User: The target is an Rhs-family protein from Snodgrassella, possibly a single domain of it.

Target sequence: MPPIASYQYDPFGRRISKTVNGETTYYIYSSSGLLAELDQNGRMRVAYGWKPDSDWGTSPLWQANLSEGQNLKNASYHYLISDHLGTPQLAINSTGEQSWKINSDAFGNSELDANNQITMNLRFPGQYYDAETGLSYNYFRDYDAKTGRYIQSDPIGLAGGINTYGYVGGNPLLYLDIYGLSYWGIVY

Starting minibinder: SSLKKILKDLAKQLDEFASEASDEYEEIVEFAYSIVEQNPDIDDDYLKVLISFLKQLLEELEEEAQ

Folding the sequences together gives this model.
């Protein structure tokens, strides 16, 4: 039987909770992206660092993992190395060892390294991977990397492109879509 | 609601500490205010979790100030 999952959102479209098989995670945000994941008791379990004043979801710097009784001062830190779009590719722990790696095709269909020591759910800028569905939450829409398409039609209609399910006009090597509405290019 | 009033009061207390603390606490205070001011129908369980989170942060800051 597949897991039962449900989600709650604020009026701005930000996901504030998800429940998978009766377990609920709560989300809080900064101006630059997802700030933390809380358990049902309000304890921080995961926290994220972002480049100050960066565009939403584009510049993740680290993930902190917290066990029972830990806080940000004694958390396990994992420093993110990202590609030219801002998509995390690799994480290095505080002793300089690789703790997480992902291998992806151009549309983000990916294979996690078998030796990964942590879970890290950030994907394309603005995206958060949901293992229970195999989709990525992308603010206003859900993205399916296996097909390279959004599940939902573009909320802004044809103003976002004539293929209302398409991701970034079919050019994910040069473009990104942080809110799931309209895309823009990265020029290097 | 009474939960939103409690959350707002906790955010004010955390804001007092944040004048001497890091930018992360300022972001948390601003997020809490956004929930109080701009989310009229937000779930009470979310508010209770956020209240518990802010209380834990304040306890940590008070311990560090000793």

All structures and changes in binding discussed here come from computer prediction, with no laboratory measurement.

What does L50N/Q56S do to the binder?

Model: L50 and Q56 sit in helix 3, where L50 grazes target I28 and Q56 hydrogen-bonds to the backbone of target N41 and G42. Together the edits are predicted to be harmless, with no gain, so the starting design remains the baseline. N50 still grazes target I28, while the short S56 loses the hydrogen bonds and only brushes target G42 and R43. Those bonds appear dispensable, though new contacts from binder E24 and P40 may compensate.

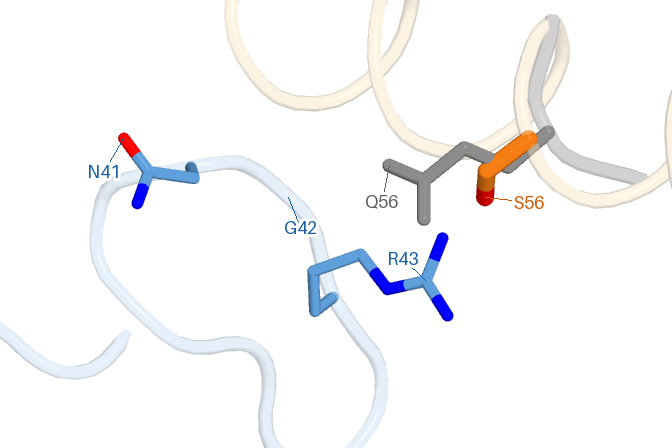
Q56S beside target N41, G42 and R43, with the old side chain gray, the new one orange and target residues blue. Here and below, any dashes link polar atoms that lie close in one sampled model; the discussion ignores those that don't recur across predictions.

User: What about F17Y?

Model: Binder F17, in helix 1, has no consistent contact with the target. The design ranks level with the baseline, which stays. Y17 makes no lasting contact either, so its added hydroxyl probably has nothing to engage on the target.

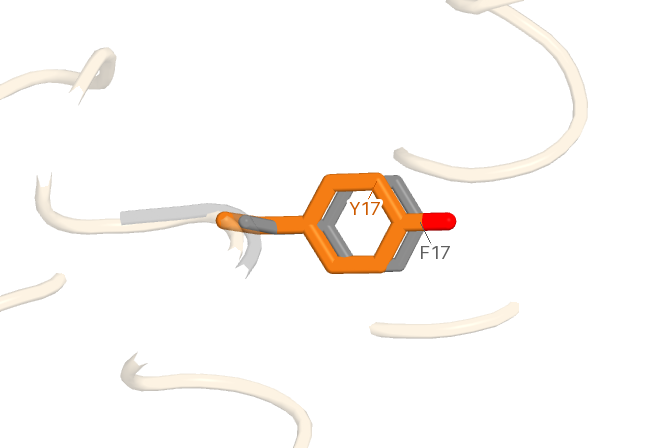
F17Y, with no target residue near enough to draw.

User: How does Y46M/V49W fare?

Model: Both positions are in binder helix 3. Y46 rests against target I16 and Y26 and hydrogen-bonds to the backbone of target Y27, while V49 meets target Y26, L38 and Q40. This design is predicted to bind far worse and is dropped. The prediction finds no reliable placement for it, so its contacts are unknown. Methionine lacks tyrosine's ring and hydroxyl, and tryptophan may overfill valine's space, but either edit could be responsible.

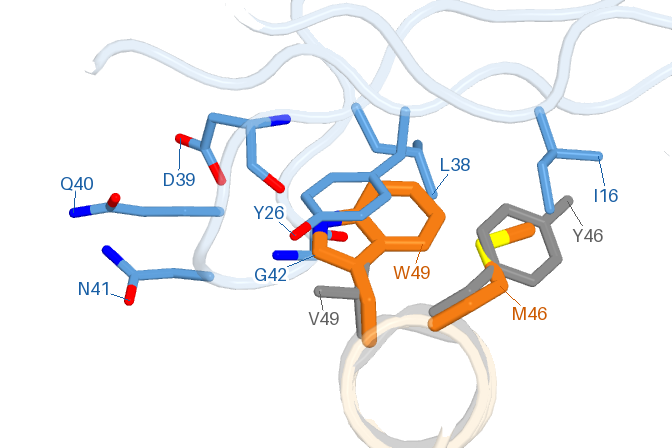
Y46M/V49W laid onto the baseline's pose, near target I16, Y26, L38 and Q40.

User: And N39W?

Model: Binder N39 lies in the loop between helices 2 and 3, against target P11. The edit is predicted to be helpful, and this design becomes the baseline. W39 spreads across target D10, P11 and I16. Its broad indole ring likely covers nonpolar surface on the proline and isoleucine that a small, polar asparagine leaves exposed.

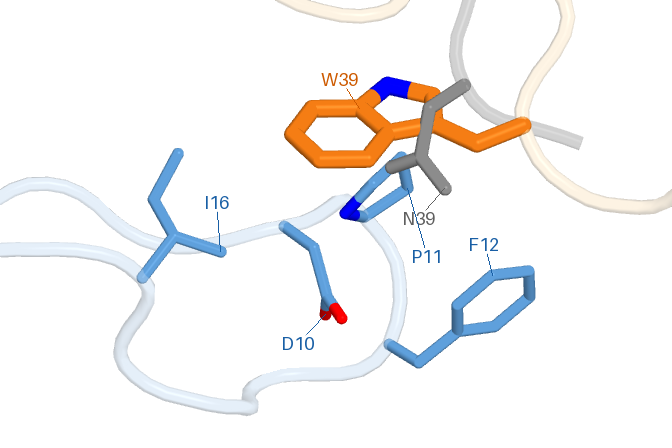
N39W with target D10, P11, F12 and I16.

User: What happens with V49A?

Model: In the baseline, binder V49 nestles against target Y26 and L38. With alanine the design ranks far lower, so valine stays. A49 still reaches target Y26 but not L38, and binder F53 loses touch with target G42. Trimming the side chain plausibly loosens the hydrophobic packing under helix 3, at least with these neighbours.

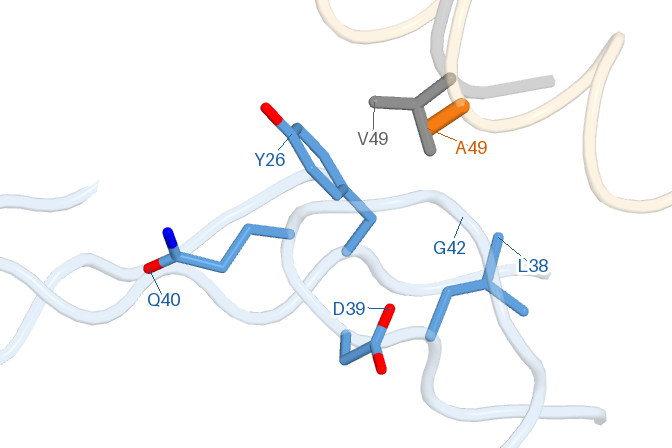
V49A near target Y26, L38 and G42.

User: What does I28L/D43P do?

Model: Binder I28, in helix 2, lightly touches target I28 and L35, and binder D43, in the loop, skims target Q8. The pair is predicted to be harmful and is not kept. L28 settles against target L35, P43 still skims target Q8, and binder D45 gains a hydrogen bond to target Y26. These contacts do not explain the decline, and this design cannot separate the edits.

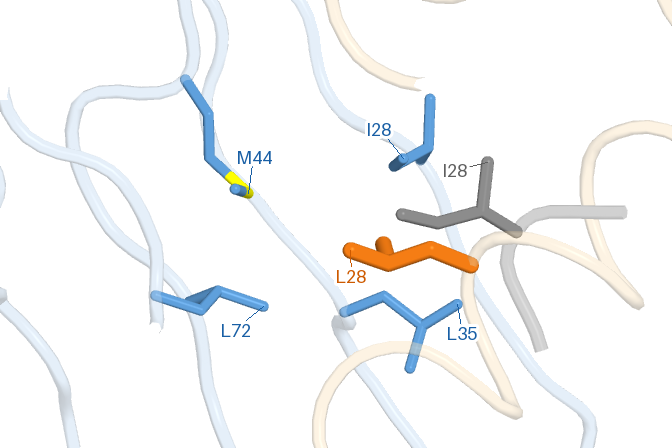
I28L with target I28, L35, M44 and L72.

User: How about V49A/E60D?

Model: Binder V49 sits against target Y26 and L38, while E60, farther along helix 3, just reaches target N71. The predicted binding is worse, and the baseline holds. D60 makes closer contact with target N71, but A49 again misses target L38. Since V49A alone ranks lower on this baseline, it is the likelier cause.

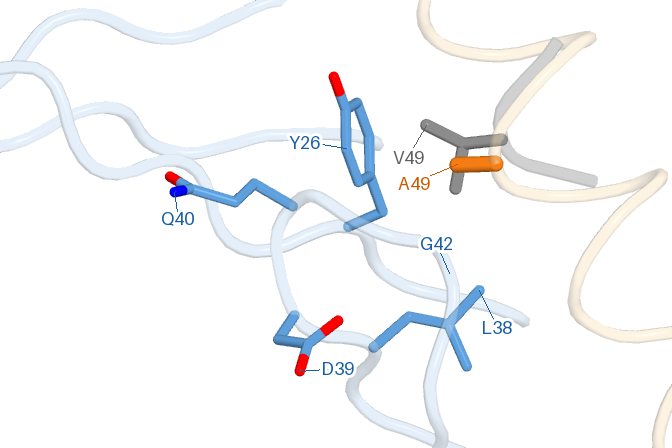
V49A beside target Y26, L38 and Q40.

User: What is the effect of A32L?

Model: Binder A32, in helix 2, makes no persistent target contact. Leucine is predicted to be harmful here and is discarded. L32 does not engage the target either, though binder E27 loses its hydrogen bond to target S30. The larger side chain might disturb how the binder's own helices fit together, but the contacts leave the cause open.

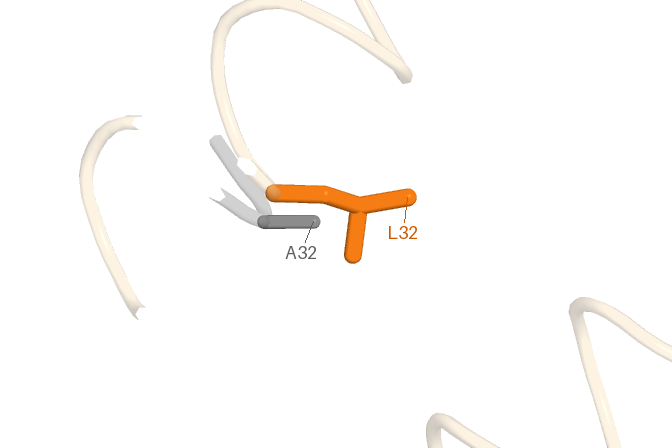
A32L, with no target residue within drawing distance.

User: And W39Y?

Model: Binder W39 covers target D10, P11 and I16. The tyrosine design ranks lower, so tryptophan remains. Y39 keeps target D10 and P11, adds F12 and hydrogen-bonds to R14, but gives up I16. Neither asparagine nor tyrosine packs against that isoleucine, which suggests that covering it matters more than the new polar bond.

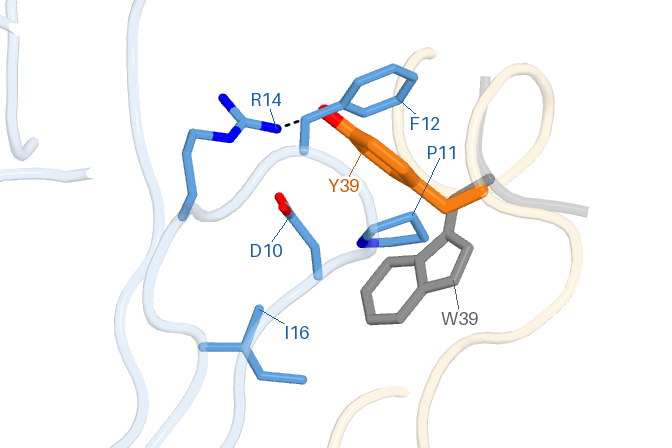
W39Y among target D10, P11, F12, R14 and I16.

User: What does E24D do?

Model: Binder E24, in helix 2, leans on target W62 and L72. The edit is predicted to weaken binding and is left out. D24 scarcely reaches either residue. The charge is unchanged, so length is the probable issue, since glutamate's extra methylene can lie against these nonpolar side chains.

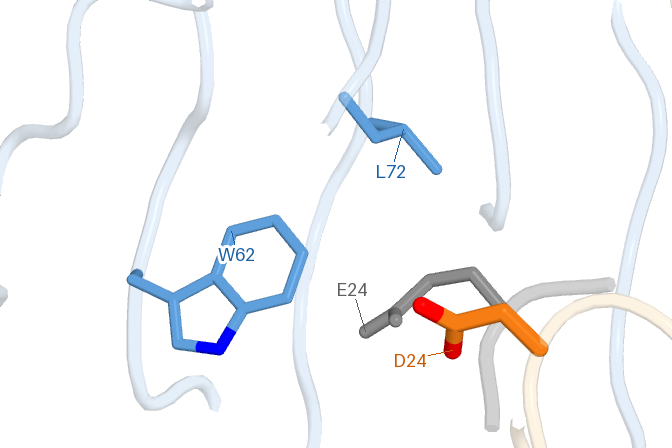
E24D next to target W62 and L72.

User: How does Y46E compare?

Model: Binder Y46 lies against target I16 and Y26, with a hydrogen bond to the backbone of target Y27. Glutamate is predicted to bind worse, so tyrosine stays. E46 still contacts target I16 and Y26, but its hydrogen bond goes to target S17 instead. A charged, flexible chain is probably a poorer partner for this largely hydrophobic patch than an aromatic ring.

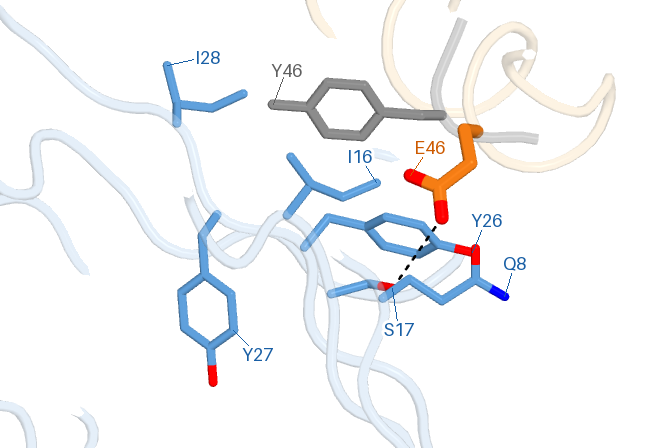
Y46E with target I16, S17, Y26 and Y27.

User: What about Q38K/D43P?

Model: Binder Q38, at the end of helix 2, contacts target F12, and binder D43 only brushes target Q8. This design ranks higher and becomes the baseline, carrying W39 with it. K38 keeps the contact with target F12, and P43 now rests on target I16. Binder D45 also hydrogen-bonds to target Q8 and Y26 and packs against the latter. Proline may stiffen the loop and position the start of helix 3, while lysine's long chain suits an aromatic neighbour. Neither edit can take the credit alone, especially as D43P also appears in the lower-ranking design with I28L.

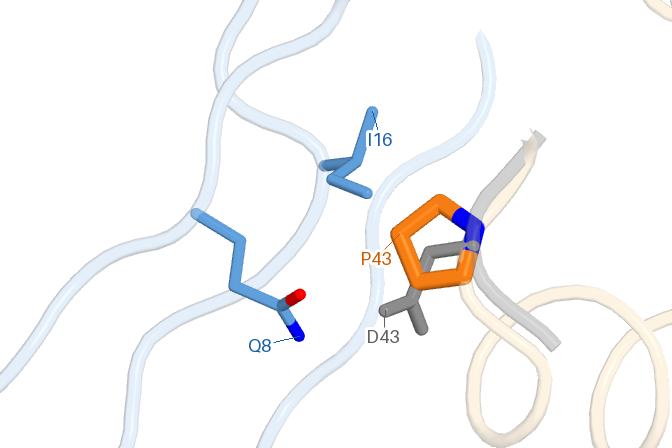
D43P near target Q8 and I16.

User: What happens with F31A/V49A?

Model: Binder F31, in helix 2, presses on target I28 and Y29, and binder V49 on target Y26 and L38. Together the edits are predicted to be harmless, without improving on the baseline, which stays. A31 only grazes target I28, Y29 and L35, and A49 retains just target Y26. Meanwhile binder Y25 gains contact with target M44 and a hydrogen bond to the backbone of target L72, and binder I28 closes on target I28. Removing the ring may let helix 2 resettle and offset the lost packing, although the baseline has also changed since the earlier V49A designs. The cost of A49 seems to depend on its surroundings.

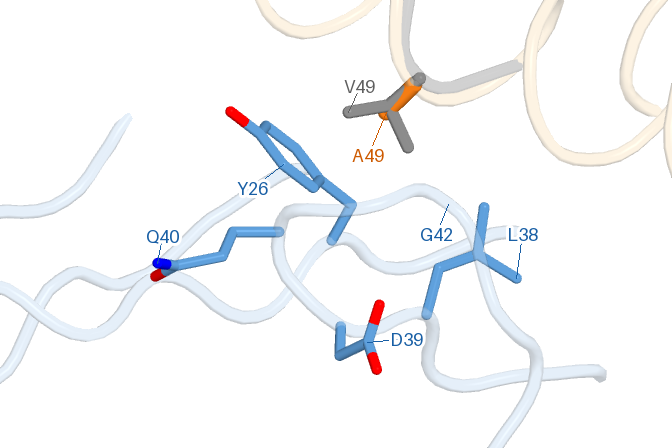
V49A with target Y26, L38 and D39.

User: And E60D alone?

Model: Binder E60 makes only glancing contact with target N71. The ranking is essentially unchanged, and the baseline keeps glutamate. D60 touches target N71 just as lightly, so this peripheral position seems to accept either acid. That fits V49A being the main liability in V49A/E60D.

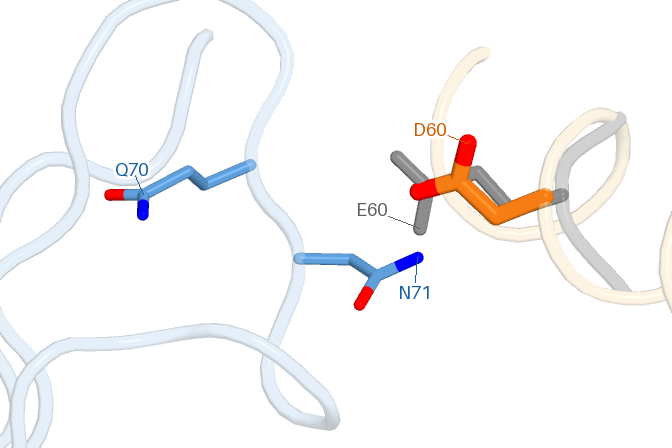
E60D beside target Q70 and N71.

User: What does I28L do by itself?

Model: Binder I28 sits at the fringe of target I28 and L35. This design is predicted to bind far worse and is set aside. L28 touches the same residues just as faintly, so the contacts offer no explanation. Isoleucine's branching may matter for the seating of helix 2. Both designs containing L28 rank lower, making it a plausible cause of the decline with I28L/D43P.

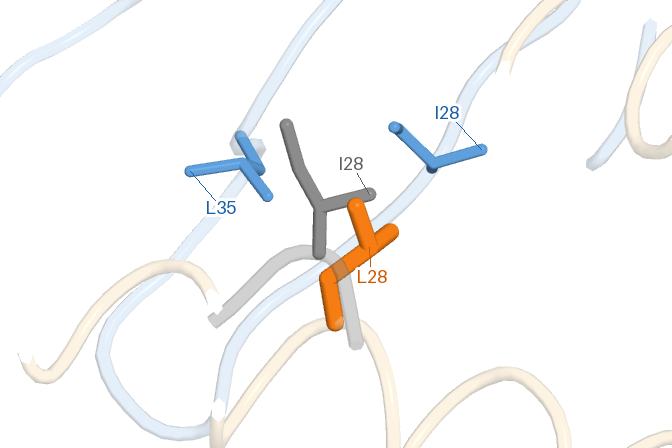
I28L near target I28 and L35.

User: Which design is best overall?

Model: The Q38K/N39W/D43P design is predicted to bind better than the start, and its interface is modelled with confidence.

Its sequence: SSLKKILKDLAKQLDEFASEASDEYEEIVEFAYSIVEKWPDIPDDYLKVLISFLKQLLEELEEEAQ

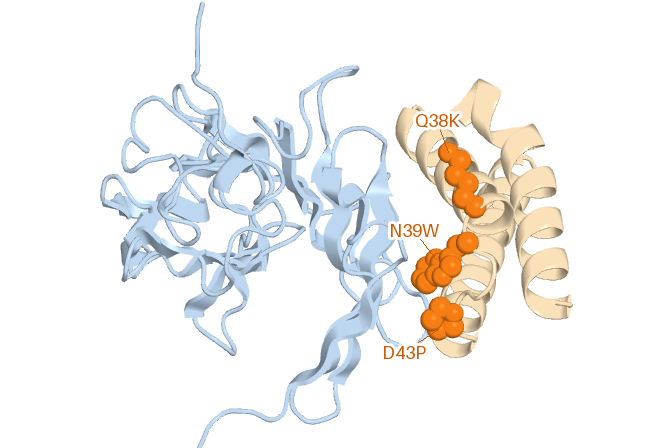
The final complex, with the target pale blue, the binder pale orange and side chains that differ from the start as orange spheres.

User: What does this target want from a binder?

Model: The predictions favor hydrophobic coverage of the target's strands by helix 3. That means tyrosine at binder position 46, against target I16 and Y26, and a compact valine at 49, against target Y26 and L38. Binder F53 covers target I28, L38, G42 and M44, though no edit tests it.

In the binder's loop, they favor tryptophan at 39 to span target P11 and I16, with K38 and P43 supported as a pair. In helix 2, they prefer glutamate's reach at 24, isoleucine at 28 and a small residue at 32. Binder F31 meets target I28 and Y29, but alanine is tolerated there alongside A49.

Polar contacts line the edges: binder D45 bonds to target Q8 and Y26, binder S52 and Q56 to the backbone of target N41, and binder E64 forms a salt bridge with target K73. Binder positions 17, 50, 56 and 60 tolerate the edits tried.

The predictions argue most strongly against I28L, Y46M/V49W and V49A on its own, and also against glutamate at 46, tyrosine at 39, aspartate at 24 and leucine at 32.